The target is a DUF6306 domain-containing protein from an unclassified Sphingomonas.

Target sequence: MSARDDLLASLNELLEAERAGARVALDALKDAVSTKAEHLLRDVRADESRWCAMLSHHIARLGGQPSRQTGAFHGKAMAIADPIARLAFLNRGQAWVVRRLEALMPGVADDDALRGDLQAMWDSHRVNIGRTEDFLTTLKQPADQSK

Starting binder: MTKREKFILALGKELSKEMGKDNYDINIANKIKDALEDEDNLDFLEFVYLLAIEKKSKKLDKIADLLNKLFYGEIDYEEVIEFIKKN

The predicted pose of the binder on its target:
């Protein structure tokens, strides 16, 4: 299998994961536990839709076929009934994307546009992971909840 | 016109222009109407972000961010219309 075919497969795997994450963020709004959780989910929804568009663009540019599939992560996440546990699970999925981007980046050094876009995607996921972790931490501090 | 109709017209003109149409494209207007009526408008958001990338348009990228806020009720139609006109 060629290096280009490996790259296209990796980009499509990321695309399907991002589509799943956007769908989880949308569906999780139904039972969000607070206004802050709603805001986080709406931001993740928009960000992951942006990265789906970016990945689709580069897959097509490189001669591949952008996947229309939603990754299996969506079904797994929505099977979690507890919205707090589901949000933590979504965050672990975002961490998985970060690790996949880190693994992919060395192989795209000669494609400045794609490398720059993958870096922006990495940066965005790191921010959202931190915001979600901060939110989840506030829920585990009972003294704050007594206010 | 209603605020909804003004919004569909303004966004439809902007997207038609960006897609290289000589005139207002009814197919684009129908996509906008569907997105406003559909609880699941992720495909429309992805479409506008993709167009922003293809046209290298920071304006369209910002429009997609505003559409996300519009779809969950954080902002009203006039805010998006005014951004389109101003920029």
């Amino acid at each position: 299998m060629s290096a280009r075919d490996d790259l296209l497969a990796s980009l499509n795997e990321l695309l399907e994961a991002e589509r799943a994450g956007a769908r989880v963020a949308l569906d999780a709004l139904k039972d969000a536990v607070s206004t802050k959780a709603e805001h986080l989910l709406r931001d993740v929804r928009a960000d992951e839709s942006r990265w789906c568009a970016m990945l689709s663009h580069h897959i097509a540019r490189l001669g591949g076929q952008p996947s229309r599939q939603t990754g299996a992560f969506h079904g797994k996440a929505m099977a979690i009934a507890d919205p707090i546990a589901r949000l933590a699970f979504l965050n672990r999925g975002q961490a998985w994307v970060v690790r996949r981007l880190e693994a992919l980046m060395p192989g795209v050094a000669d494609d400045d546009a794609l490398r720059g876009d993958l870096q922006a995607m990495w940066d965005s996921h790191r921010v959202n992971i931190g915001r979600t972790e901060d939110f989840l931490t506030t829920l585990k501090q009972p003294a704050d909840q007594s206010k | 016109m209603t605020k909804r109709e003004k919004f569909i017209l303004a966004l439809g003109k902007e997207l038609s222009k960006e897609m290289g149409k000589d005139n207002y494209d009814i197919n684009i207007a129908n996509k906008i109407k569907d997105a406003l009526e559909d609880e699941d408008n992720l495909d429309f958001l992805e479409f506008v972000y993709l167009l922003a990338i293809e046209k290298k348009s920071k304006k369209l990228d910002k429009i997609a961010d505003l559409l996300n806020k519009l779809f969950y009720g954080e902002i009203d139609y006039e805010e998006v219309i005014e951004f389109i006109k101003k920029n």

Every structure and binding effect described here is a computer prediction, not a measurement.

Does a binder carrying Leu42Lys and Asp65Tyr show enhanced predicted affinity over the starting design, the first parent?

Result: No, greatly diminished. In the parent, Leu42 on helix 3 rests against target Ala22, Arg23, Leu26 and Arg45, while Asp65 on helix 4 forms a salt bridge with target Arg50. The variant cannot be placed reliably. A lysine among arginines is a plausible culprit, but the swaps are not separated.

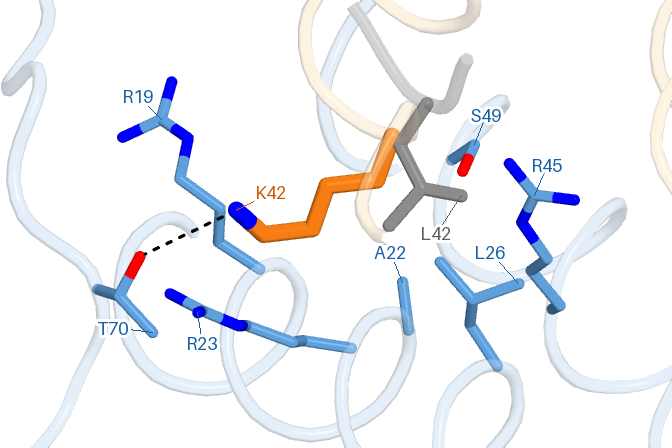
Leu42Lys near target Arg23, Leu26 and Arg45, with the old side chain gray, the new one orange and target residues blue. Throughout, dashed lines are the polar contacts of just the one model drawn; some don't hold up in repeat predictions, and the text doesn't count them.

Does Ile53Lys favour predicted binding or disfavour it?

Result: Disfavours it. Ile53, on helix 3, lies against target Ala53, Met54 and His57. Lysine keeps His57 and reaches target Asp117, but that salt bridge apparently cannot repay the lost nonpolar packing.

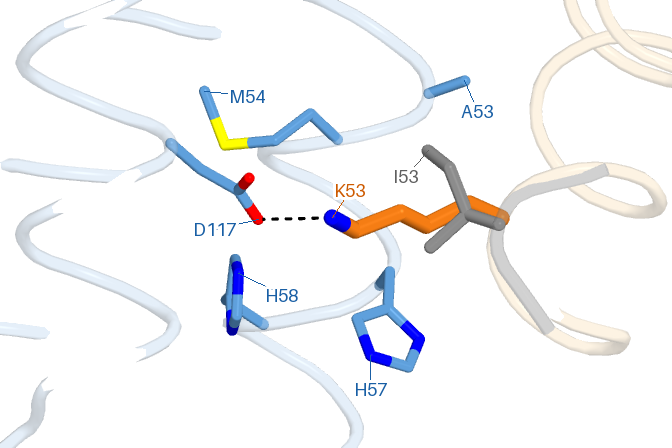
Ile53Lys with target Ala53, Met54, His57 and Asp117.

If Asn30Lys and Tyr72Met went into the binder, would the modelled complex be more or less stable?

Result: More stable, and this variant becomes the parent. Position 30, on helix 2, makes no lasting target contact with either side chain. On helix 4, Tyr72 leans on target Arg42, whereas Met72 also reaches Leu26, Leu29 and Arg45 and makes a backbone hydrogen bond to Arg42. Binder Asp40 gains a salt bridge to target Arg45 too. Flexible methionine may fit this patch better, though the credit belongs to the pair.

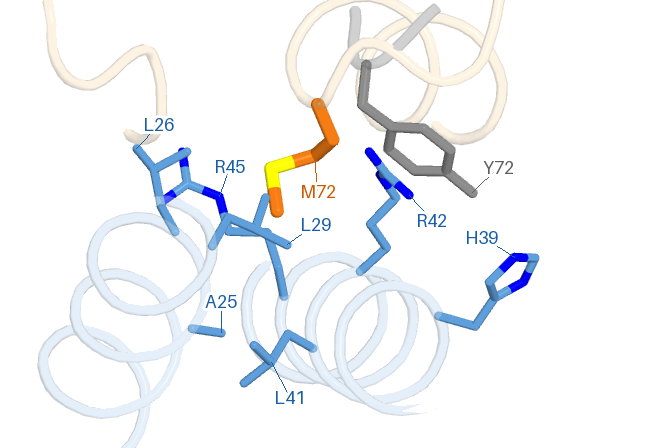
Tyr72Met with target Leu26, Leu29, Arg42 and Arg45.

Suppose the budget covers only variants predicted to improve binding. Does Glu74Asp qualify?

Result: It doesn't; predicted binding drops sharply. Glu74, in a loop, rests on target Arg42, and the shorter aspartate forms a salt bridge there. However, binder Asp40 loses its bridges to target Arg23 and Arg45, suggesting that the local gain disturbs the wider fit.

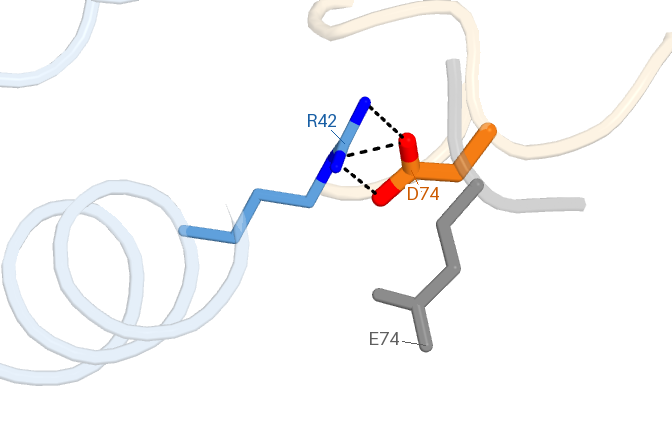
Glu74Asp beside target Arg42.

How would predicted binding shift if the binder took on Glu39Asp?

Result: It would likely weaken. Either acid only grazes target Leu26. Nearby, binder Asp40 loses its bridge to target Arg45, and binder Leu42 trades target Arg19 for Leu26. This loop position may matter by setting up its neighbours.

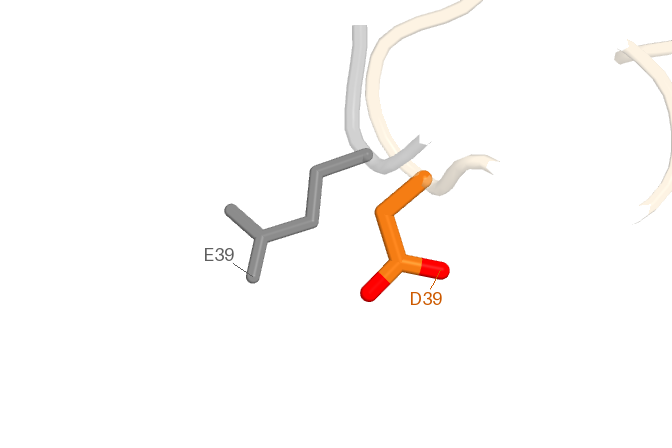
Glu39Asp, with no target residue close enough to draw.

Does the Asn41Gln variant show enhanced predicted affinity over the parent?

Result: No, diminished. Both amides hydrogen-bond to target Arg45, but with glutamine, neighbouring Asp40 loses its bridges to target Arg23 and Arg45. Accommodating the longer side chain perhaps displaces the loop.

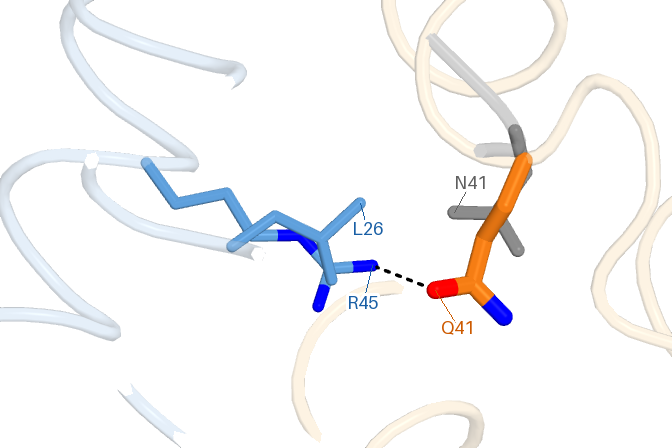
Asn41Gln with target Leu26 and Arg45.

In the model, does Met72Lys favour binding or disfavour it?

Result: Strongly disfavours it. Methionine's packing against target Leu26, Leu29, Arg42 and Arg45 disappears, along with the backbone hydrogen bond, and lysine merely brushes target Asp43. A positive charge probably suits neither the leucines nor the arginines.

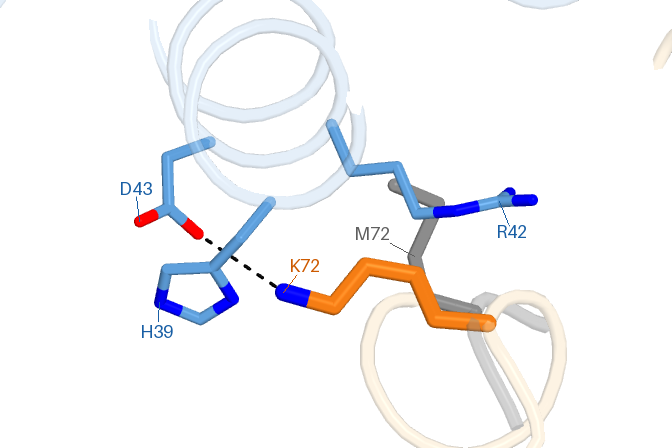
Met72Lys near target His39, Arg42 and Asp43, with the old binder laid onto the new pose.

With Glu46Tyr in the binder, would the predicted complex be more or less stable?

Result: Much less stable. Glu46, on helix 3, pairs with target Arg19 and lies against target Cys52. Tyrosine keeps the packing but cannot make the salt bridge, and binder Asp40 loses its bridge to target Arg45. The charge seems to matter here.

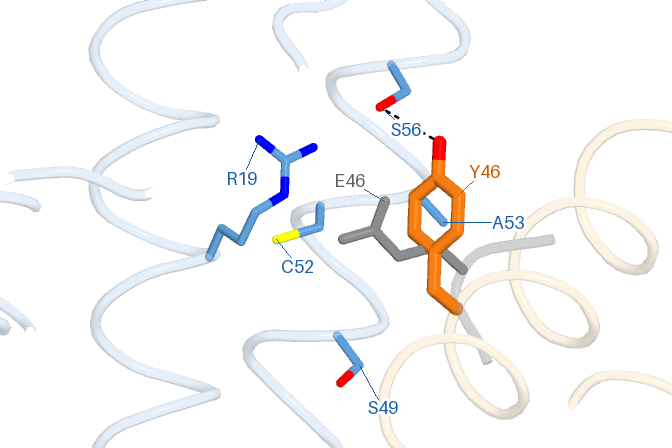
Glu46Tyr with target Arg19 and Cys52.

On a budget reserved for predicted gains, does Asp40Glu with Asn68Phe qualify?

Result: It doesn't; predicted binding falls steeply. The parent's Asp40 bridges target Arg23 and Arg45, and its Asn68, on helix 4, sits against target Ala46. No trustworthy arrangement emerges for the variant. Both replacements are larger and could crowd the interface, but either might be responsible.

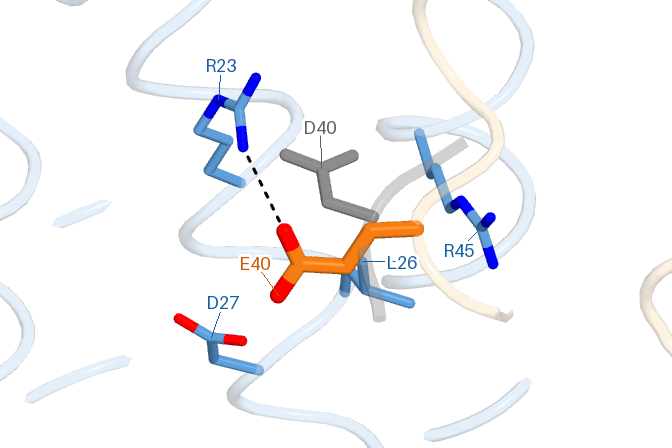
Asp40Glu with target Arg23, Leu26, Asp27 and Arg45.

How would Met19Gln shift binding in the model?

Result: It would probably strengthen greatly, and the variant becomes the parent. Neither side chain, on helix 1, holds a steady target contact. Elsewhere, binder Asn41, Leu45 and Met72 lose contacts with target Arg45, Ser49 and Leu26, respectively. The contacts do not explain this gain.

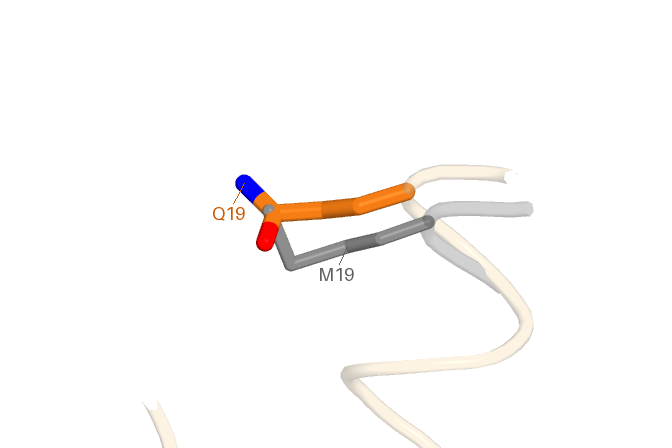
Met19Gln, with no target residue within drawing range.

Do Glu46Asp and Glu74Leu together enhance computed affinity over the parent?

Result: No, they diminish it. Leu74 rests on target Arg42 as glutamate does, but Asp46 loses the bridge to target Arg19 and only skims its surroundings. Aspartate may be too short, although the removal of the charge at 74 could also contribute.

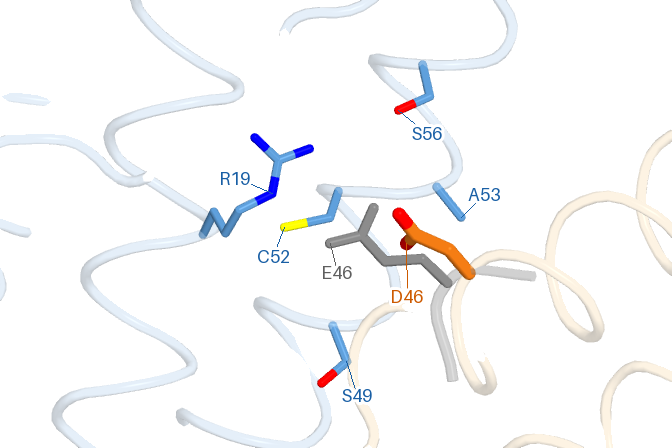
Glu46Asp with target Arg19, Ser49, Cys52 and Ala53.

Does Glu54Ser favour or disfavour predicted binding?

Result: Favours it, so this variant becomes the parent. Glu54, on helix 3, hardly reaches target His57, and serine makes no lasting contact. Binder Asp40 even comes near the like-charged target Asp27. Nothing in these contacts accounts for the improvement.

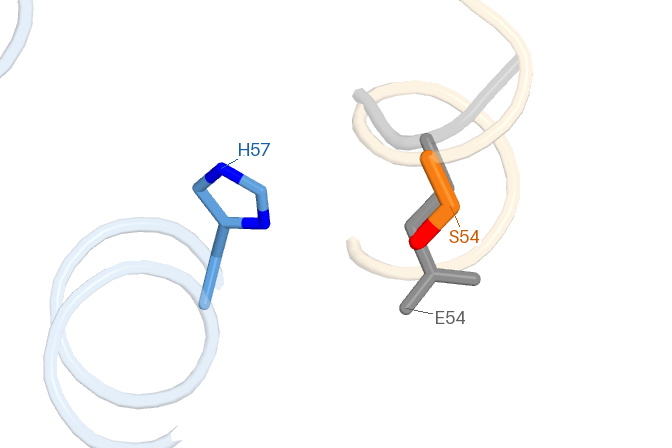
Glu54Ser beside target His57.

If Met72Leu went in, would the modelled complex be more or less stable?

Result: About equally stable, and the parent stays. Leucine keeps the packing on target Arg42 but gives up Leu29, Arg45 and the backbone hydrogen bond. Set beside the lysine trial, this suggests that being nonpolar matters more here than methionine's exact contacts.

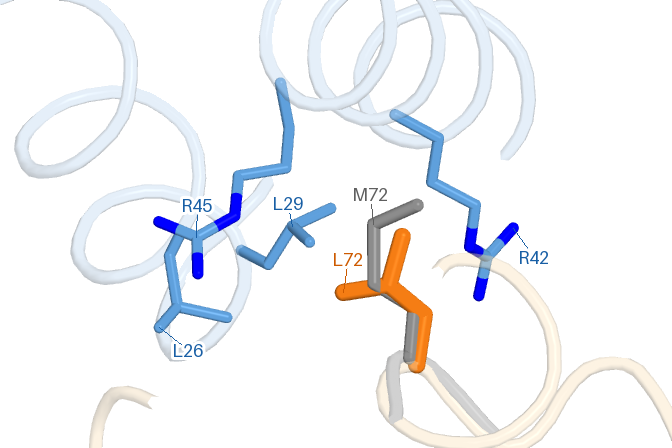
Met72Leu with target Leu26, Leu29, Arg42 and Arg45.

If only predicted improvements are affordable, does Asp65Glu qualify?

Result: It doesn't; predicted binding is flat. The salt bridge to target Arg50 goes, while binder Leu50 picks up target Ala53 and Ser56, and binder Asn68 exchanges packing on target Ala46 for a hydrogen bond to Ser49. The bridge may be dispensable, or these changes may offset its loss.

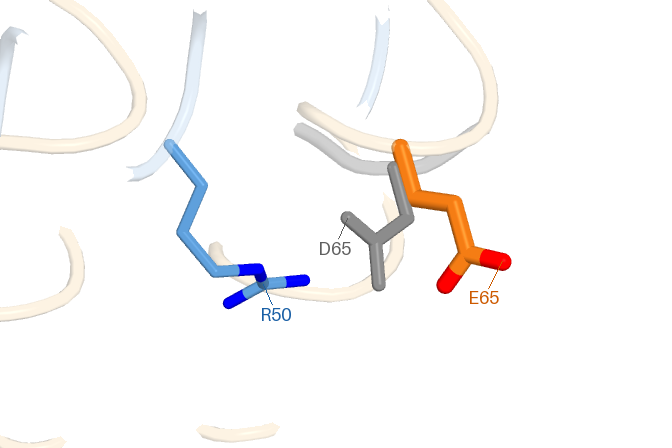
Asp65Glu beside target Arg50.

How would predicted binding shift with Leu42Trp?

Result: It would likely weaken severely. Leu42 nestles among target Arg19, Ala22, Arg23, Arg45 and Ser49, whereas the tryptophan variant finds no convincing placement. The large ring probably overfills a space that leucine fits.

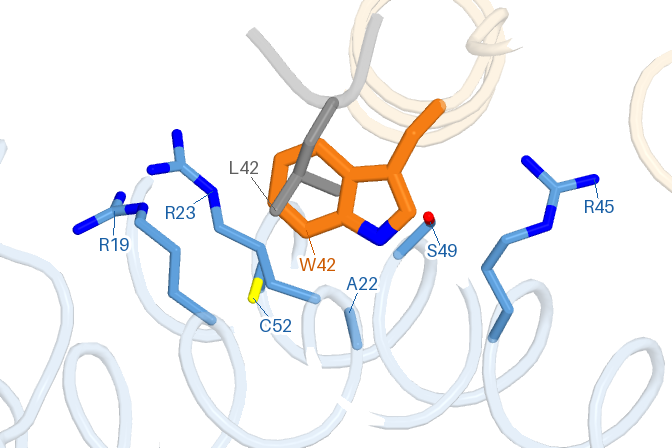
Leu42Trp among target Arg19, Ala22, Arg23, Arg45 and Ser49.

Does the variant with Leu45Glu and Glu46Asp show enhanced predicted affinity?

Result: No, greatly diminished. The parent's Leu45, on helix 3, lightly touches target Arg45 and Ser49, while its Glu46 bridges target Arg19 and Arg68. The variant's position on the target is uncertain. Shortening residue 46 may again cost reach, and a charge at 45 may add harm, but neither swap is tested alone.

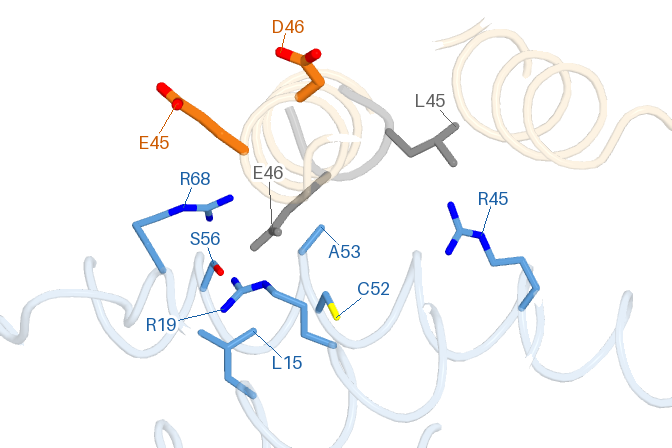
Glu46Asp and Leu45Glu near target Arg19, Arg45 and Arg68, with the variant laid onto the earlier design's pose.

Do Asp40Gln and Asn68Ile together favour predicted binding or disfavour it?

Result: They strongly disfavour it. In the parent, Asp40 lies against target Arg23 and Leu26 and bridges Arg45, while Asn68 rests on target Ala46. The variant yields no dependable complex. Glutamine removes the charge and isoleucine adds a branched, nonpolar group, so either could upset the fit.

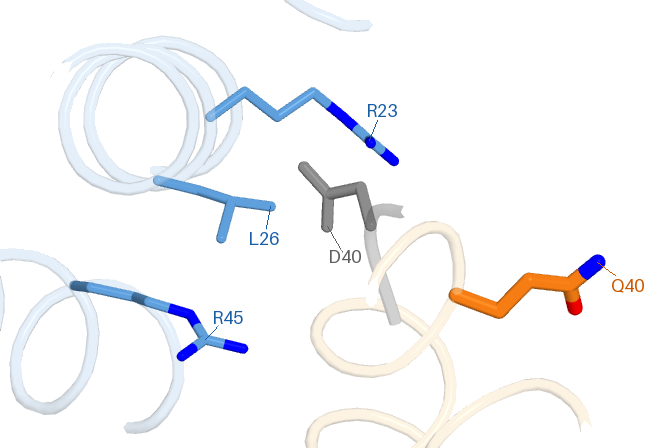
Asp40Gln with target Arg23, Leu26 and Arg45.

The best design overall carries Met19Gln, Asn30Lys, Glu54Ser and Tyr72Met. It is predicted to bind far better than the start, with a confidently modelled interface.

Final binder: MTKREKFILALGKELSKEQGKDNYDINIAKKIKDALEDEDNLDFLEFVYLLAISKKSKKLDKIADLLNKLFMGEIDYEEVIEFIKKN

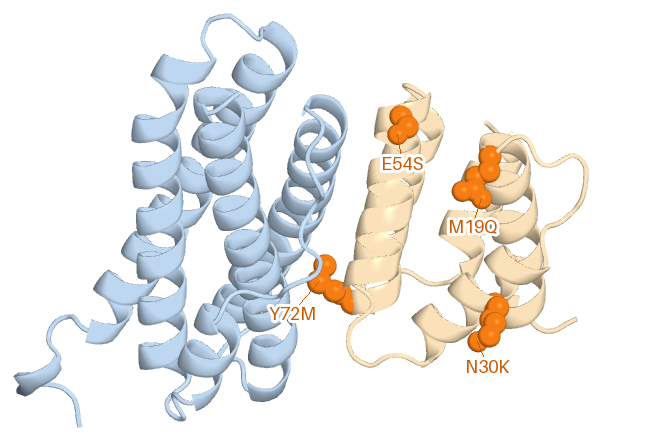
The final complex, with the target pale blue, the binder pale orange and side chains that differ from the start as orange spheres.

Against this arginine-rich helical surface, the predictions favour well-placed acids around snug nonpolar side chains. Binder Glu46 reaches target Arg19 and Arg68, Asp40 meets Arg45, and Glu74 meets Arg42. Binder Asp43 also pairs with target Arg23 and Arg68, and Asp61 with Arg50, though neither is varied. The bridge from Asp65 appears less important.

For packing, the predictions favour leucine at binder position 42, isoleucine at 53 and methionine or leucine at 72, with the untested Tyr49 and Leu50 lying along the target helix that runs from Ser49 to His57. Gln19 and Ser54 are favoured without any steady target contact.

The models argue against lysine at the packing positions, large rings at 42 or 46, and changes in side-chain length in the loop at 39 to 41 or at 74. Asp40 and Asn68 are best kept, although they are only ever swapped together. A new salt bridge is not enough to raise predicted binding when existing contacts are lost along the way.